The target is the 8-oxo-dGTP pyrophosphatase MutT of Aestuariispira, a member of the NUDIX family. Its binding site combines a largely hydrophobic face of the C-terminal helix with neighboring strands and loops, which offer backbone hydrogen bonds and basic side chains.

Target sequence: MALKRQHAVLPYVVVDGEVRVLMLTSRETKRWVIPKGWPKKKMTPYDLGALEAYEEAGLKGQVYNQPVGNYHYVKILKDGSETLCRVDVYPMLVKSQLLKWPEKGQRKLIWMSPARASRLVQEQELGWILKSFRPAELEGLPNGLADRIAQWFRRFLNQLTTVQ

The starting design is a 66-residue minibinder: MTKEEALKKAYEYAGKNFEELLKENFEDVEELTEEDKKEQAALGVIQAYNILAKMYEKGEIKDPFK

Predicted structure:
Amino acid sequence: MALKRQHAVLPYVVVDGEVRVLMLTSRETKRWVIPKGWPKKKMTPYDLGALEAYEEAGLKGQVYNQPVGNYHYVKILKDGSETLCRVDVYPMLVKSQLLKWPEKGQRKLIWMSPARASRLVQEQELGWILKSFRPAELEGLPNGLADRIAQWFRRFLNQLTTVQ
Amino acid sequence: MTKEEALKKAYEYAGKNFEELLKENFEDVEELTEEDKKEQAALGVIQAYNILAKMYEKGEIKDPFK
Repeated sequence: MALKRQHAVLPYVVVDGEVRVLMLTSRETKRWVIPKGWPKKKMTPYDLGALEAYEEAGLKGQVYNQPVGNYHYVKILKDGSETLCRVDVYPMLVKSQLLKWPEKGQRKLIWMSPARASRLVQEQELGWILKSFRPAELEGLPNGLADRIAQWFRRFLNQLTTVQ
Repeated sequence: MTKEEALKKAYEYAGKNFEELLKENFEDVEELTEEDKKEQAALGVIQAYNILAKMYEKGEIKDPFK
């Protein structure tokens, strides 16, 4: 079977033992997707994934070179013919988001649980990847400190929302 | 620099980005649940942590994680 290949990243953070993933809307159909792109010469799949995460969502972080899974979808080409695409999915531990990036304002960007994300994506195989996603290590913030920082941010956010 | 001053600096960057994203993604920020706010704040916590870690590595603050 002749397959077209794409590479994607699953952007995530771990705070207080809980995993959150970033989901994006596609620009035209507004479907929930993860950053992905076509292979480029002289670029590893994970370098491509890091580039797509920056361009689409402004993310910086570490992309791991072991994929967490793959999914397939049928792409309709310009001539009306169909091709089967395989998308290899690499986890990306997000460390920051820039203030400006190429596609800023063109997509909604929502952090959510993997379980919620699995119910929103169109591709069933991507849903299984999300539902089963368990980072091997929770190398993140110490729980007590992470909780204190999170409470500080939540108090500030509450002040903004209640005043309006 | 005190821990409180360091937290304010970390917030100025991470909090600004977070506020902009909330306004872009939600029509009525006032109606967000506490769980919604917690989920959307997750990256802000990570960014603040990383900013504080960098300040410590540069010798600008004492260990902020103790």

Binder helix 1 lies along target W152, F153 and F156 and reaches the loop around W101, while helix 2 crosses the strands near V13, R20 and W111. All structures and binding outcomes here are computed, and none has been checked by experiment. Each mutant is made from, and compared with, the best design so far, called the baseline.

If we introduce L21I and Y49I, predicted binding becomes far looser. In the baseline, binder L21 rests against target W101, and Y49 against L141 and P142. Isoleucine is hydrophobic but branches close to the backbone and may fit these surfaces poorly. The mutant cannot be placed reliably, so its contacts are unknown.

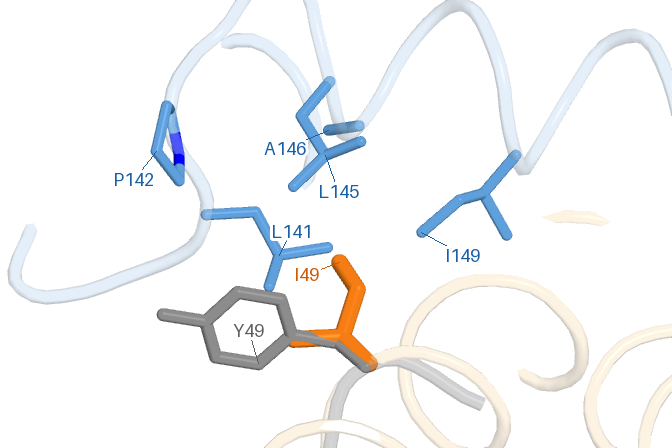
Y49I overlaid on the baseline pose near target L141 and P142, with the old side chain gray, the new one orange and target residues blue. In every panel, a dashed line is a polar contact in that particular model; the text counts only contacts that most of the models share.

Should Y11F and N17D be made, recognition of the target is predicted to improve. Binder residue 11 keeps target W152 and trades F153 and F156 for I149. D17 stays against target L99 but loses the asparagine's hydrogen bonds to Q97. New packing of binder L7 on L145 and L21 on L99 may compensate, though neither substitution can be credited alone. Both enter the baseline.

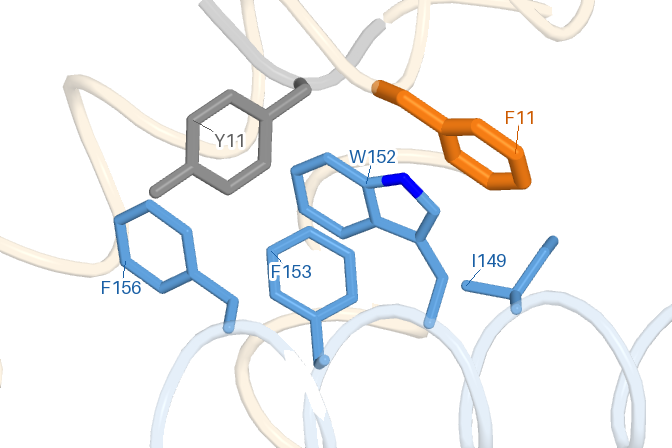
Y11F beside target I149, W152, F153 and F156.

Carrying Q47S and Y49I, the binder is impaired in predicted binding. Q47 hydrogen-bonds to the backbone of target Q97, which the shorter serine apparently cannot reach. Y49 covers target L141 and I149, whereas isoleucine retains only L141. Either loss could matter, and the baseline stands.

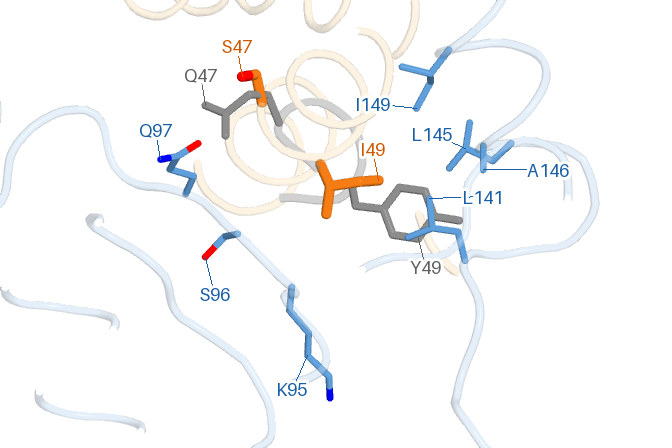
Q47S and Y49I with target Q97, L141 and I149.

If we introduce G15A and L21Y, we can expect much looser binding. Binder residue 15 only grazes target F153 and F156, as glycine or as alanine. Y21 leaves the leucine's place on target L99 and W101 to pack against W111 and hydrogen-bond to its backbone, while binder A41 and A42 lose contacts. The larger ring may be unsettling its neighbors.

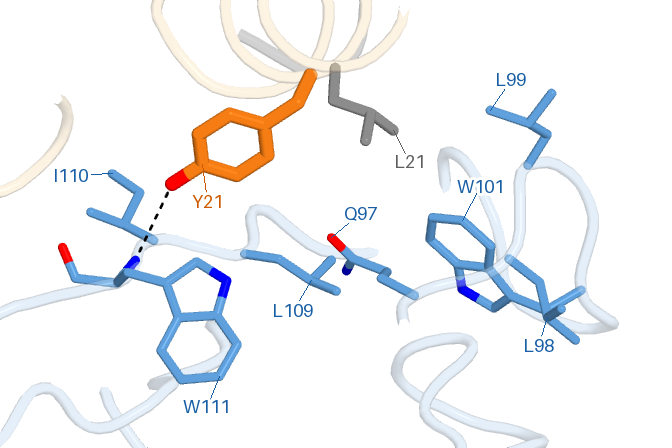
L21Y among target L99, W101 and W111.

Should K38R and P64A be made, modelled recognition deteriorates. Binder R38 packs against target R154, which the lysine only brushes, and residue 64 has no lasting contact in either form. Bringing positive charges together may be costly, as may removing a proline that restrains the binder's backbone.

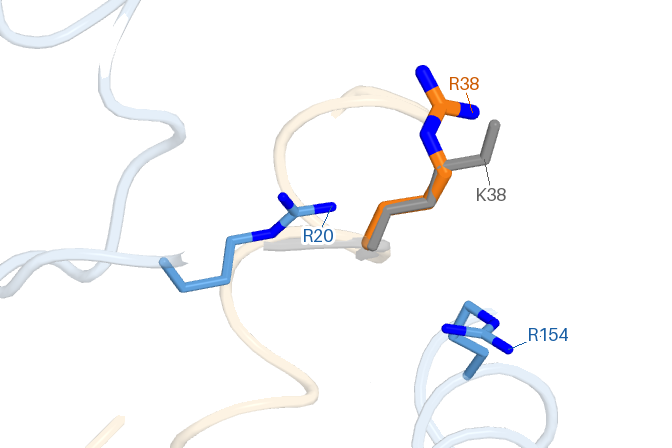
K38R near target R20 and R154.

Carrying N25M, K37Y and E39P, the binder is severely impaired in predicted binding and has no dependable pose. In the baseline, N25 hydrogen-bonds to the backbone of target L109, K37 bonds to N158, and E39 engages both R116 and the S113 backbone. The substitutions remove these polar groups, and proline may also distort helix 2.

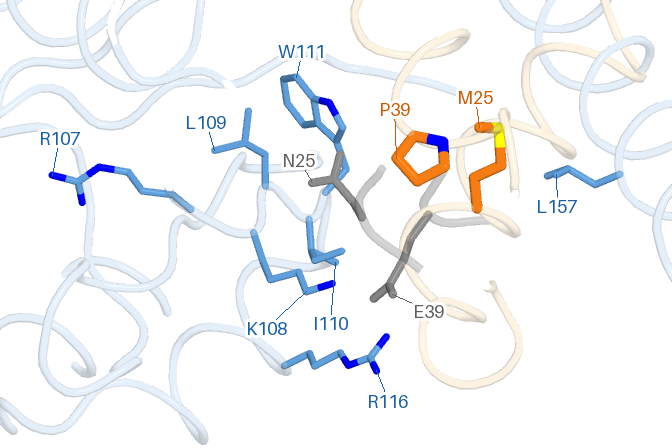
E39P and N25M superimposed on the baseline pose, with target L109, W111 and R116.

If we introduce F11Y and Y49M, computed binding becomes far tighter. The restored tyrosine contacts target I149 and W152, just as phenylalanine does. Binder residue 49 keeps target I149 and shifts from L141 to L145, while L7 also gains I149. Flexible methionine plausibly suits this aliphatic surface, but its contribution cannot be separated from that of the tyrosine hydroxyl. This mutant becomes the baseline.

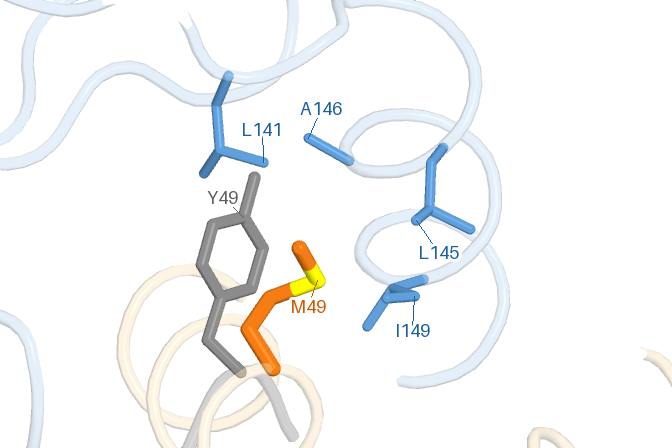
Y49M beside target L141, L145, A146 and I149.

Should D17E, E24Y and E30Y be made, recognition is expected to deteriorate sharply. Baseline D17 touches target L99, E24 forms a salt bridge with K104, and E30 skims T161 and Q164. Tyrosine cannot replace that charge pair, which is one possible cause, although the mutant's position is too uncertain to tell.

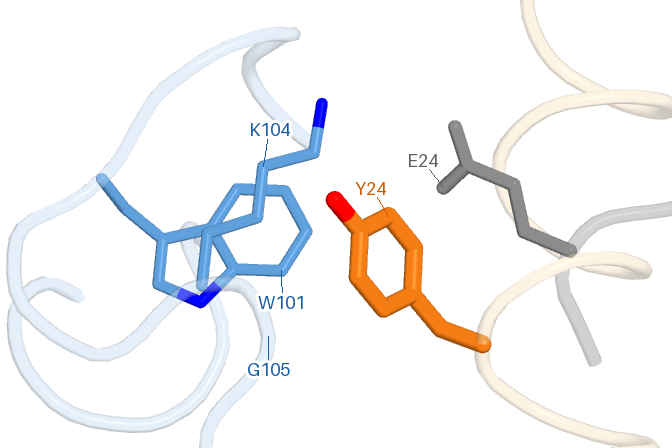
E24Y near target W101 and K104.

Carrying E30K and K37S, the binder is greatly weakened in predicted binding, and no clear arrangement emerges. K37 normally lies along target L157, N158 and T161, hydrogen-bonding to the last two. Serine probably lacks the reach for this, and the charge reversal at peripheral binder residue 30 may add to the loss.

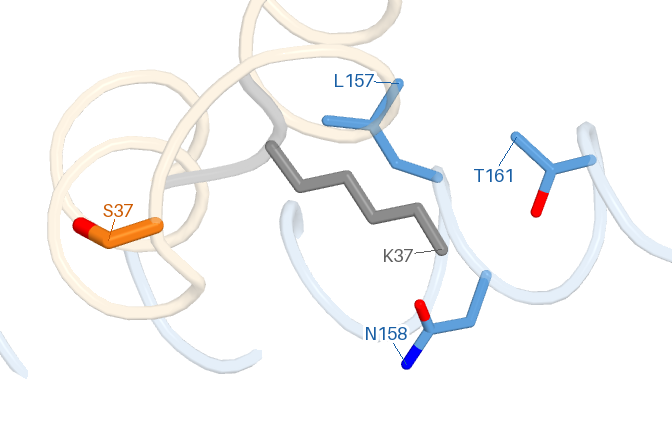
K37S overlaid on the baseline pose beside target L157, N158 and T161.

If we introduce F18M and V45Y, modelled binding loosens. M18 preserves the phenylalanine's contacts with target F153, F156 and L157. Y45 keeps target V15, A146 and I149 but loses A150, and binder M49 comes away from L145 and I149. This suggests that a ring is too bulky for the space valine fills.

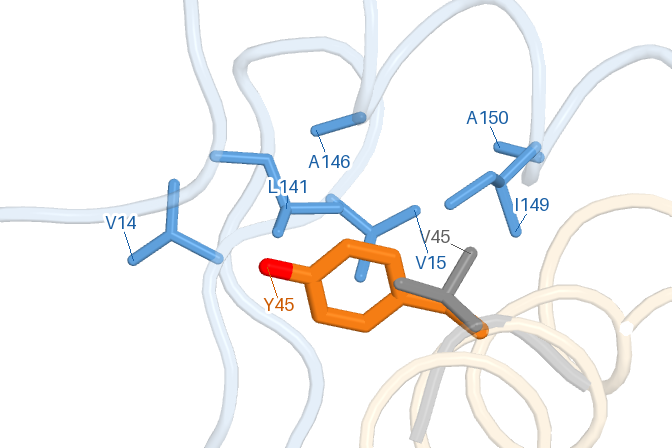
V45Y among target V15, A146, I149 and A150.

Should E24Q, F26Y and I46Y be made, predicted recognition falls steeply, leaving no trustworthy pose. In the baseline, E24 pairs with target K104, F26 rests on I110, and I46 nestles among V13, V94, S96 and W111. The lost charge, the added hydroxyl or crowding against the strands could each contribute.

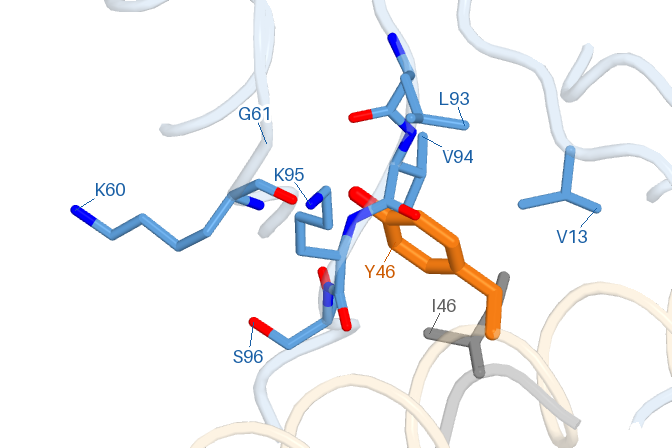
I46Y placed on the baseline pose near target V13, V94 and S96.

Carrying E20A, K38V and E39R, the binder is expected to bind far less well. The substitutions remove the acids that pair with target K104 and R116 and shorten the side chain lying against R154. No reliable contacts can be assigned to the mutant, but binder R39 would probably be repelled by target R20 and R116.

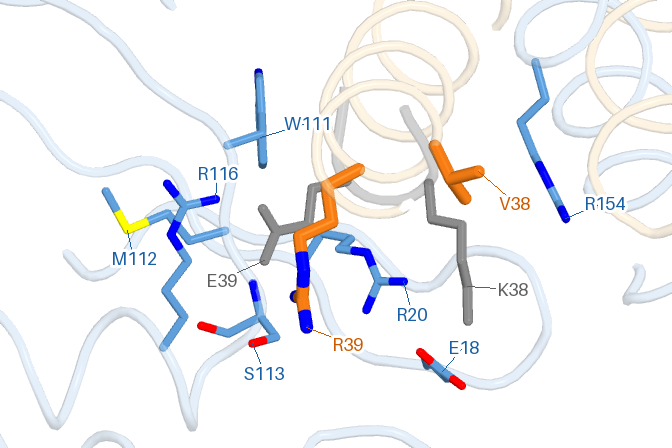
E39R and K38V overlaid on the baseline pose with target R20, R116 and R154.

If we introduce Y11F, F26Y and E30Q, the prediction is looser binding. Binder residue 11 keeps target W152 but loses I149, and residue 26 stays on I110. Q30 turns a glancing contact with target T161 into packing and a backbone hydrogen bond, without a net benefit. Since Y11F also appears in an earlier improvement, its effect may depend on the accompanying substitutions or be outweighed by them.

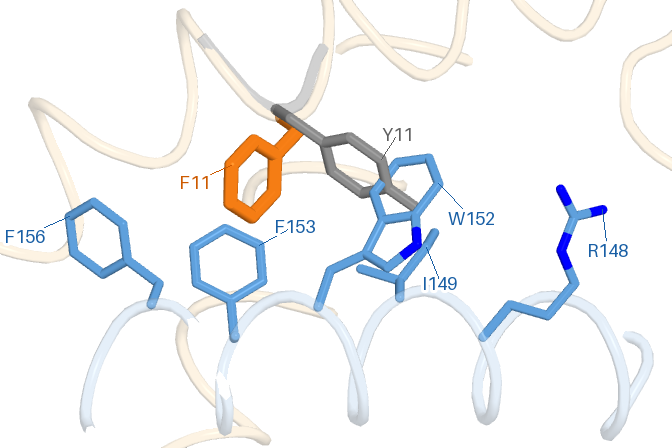
Y11F with target R148, I149, W152 and F153.

Should E20L and E30P be made, computed recognition deteriorates greatly, and the binder's placement becomes uncertain. Leucine cannot maintain the salt bridge from E20 to target K104. E30 makes only slight contact with target T161 and Q164, so any harm from proline may come through the shape of the binder's loop.

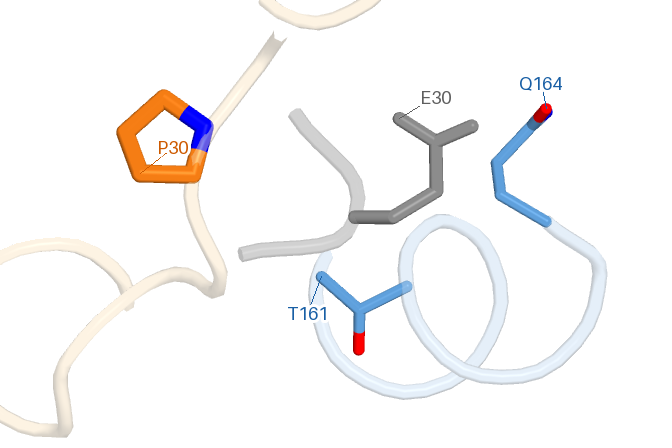
E30P superimposed on the baseline pose near target T161 and Q164.

Carrying F26Q, I46Q and Q47T, the binder is strongly impaired in predicted binding and cannot be positioned with confidence. Polar glutamines replace the hydrophobic side chains that cover target I110 and the patch around V13 and V94. Threonine may also be too short to keep the hydrogen bond from binder residue 47 to the target Q97 backbone.

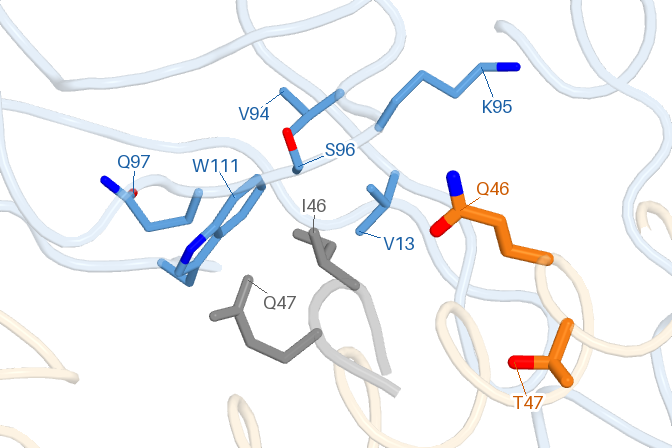
I46Q and Q47T laid over the baseline pose with target V13, V94, Q97 and W111.

If we introduce Y13D, F18L and E19M, predicted binding tightens. Binder residue 13 has no steady target contact before or after. L18 retains target F153, F156 and L157, and M19 adds L160 to the glutamate's contact with F156. Binder Y11, A14 and A41 all gain F153, although E4 loses a salt bridge to R148. Fuller nonpolar coverage of the target helix is a reasonable explanation for the combined result, and all three substitutions are kept.

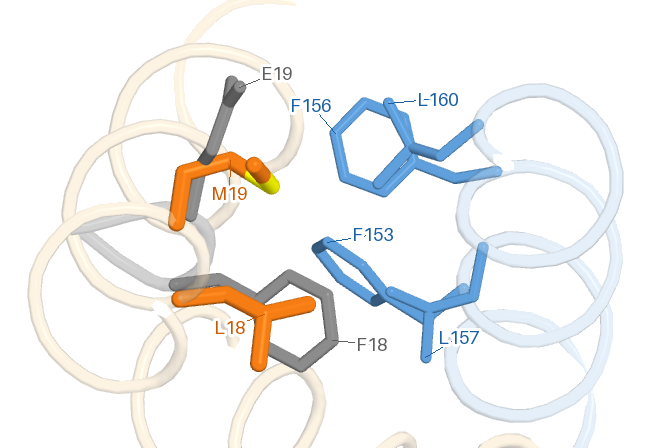
F18L and E19M against target F153, F156, L157 and L160.

Should L18F and E39K be made, recognition is predicted to deteriorate severely, with no credible pose. Phenylalanine at binder position 18 contacts the same target residues as leucine in earlier baselines, so suspicion falls mainly on E39K. It replaces the acid beside target R20 and R116 with another positive charge.

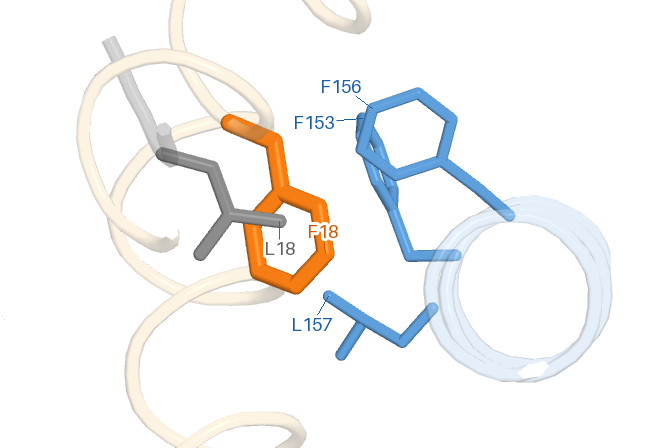
L18F overlaid on the baseline pose beside target F153, F156 and L157.

The best design overall carries Y13D, N17D, F18L, E19M and Y49M. Its interface is modelled with confidence, and it is predicted to bind far better than the starting design.

Final sequence: MTKEEALKKAYEDAGKDLMELLKENFEDVEELTEEDKKEQAALGVIQAMNILAKMYEKGEIKDPFK

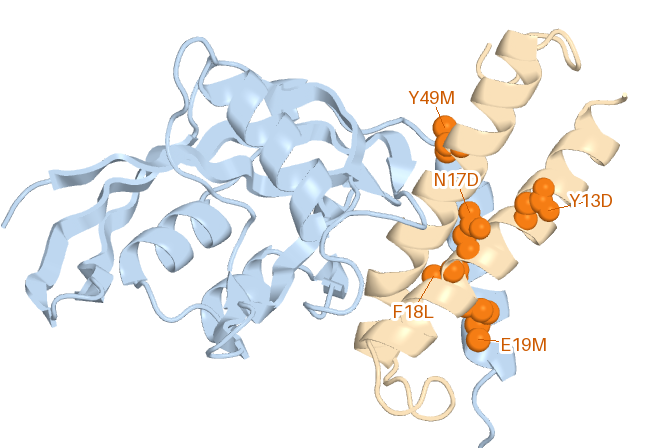
The final complex, with the target pale blue, the binder pale orange and side chains that differ from the start as orange spheres.

The predictions favor a binder that covers the target's C-terminal helix with hydrophobic side chains: tyrosine at 11 against I149, W152 and F153, leucine at 18 and methionine at 19 around F156, compact valine at 45, and flexible methionine at 49. On the strands and loops, they favor keeping binder L21, F26 and I46. Because every mutant combines substitutions, these preferences for individual positions remain inferences.

Around this core, the predictions favor acids at binder positions 20 and 24 for target K104 and at 39 for R116, together with polar side chains that reach their hydrogen-bond partners, as N25, K37 and Q47 do. They disfavor positive charge or proline at 39, bulky rings at 21, 45 and 46, isoleucine at 49, shortened side chains at 37 and 47, and polar replacements at 26 and 46.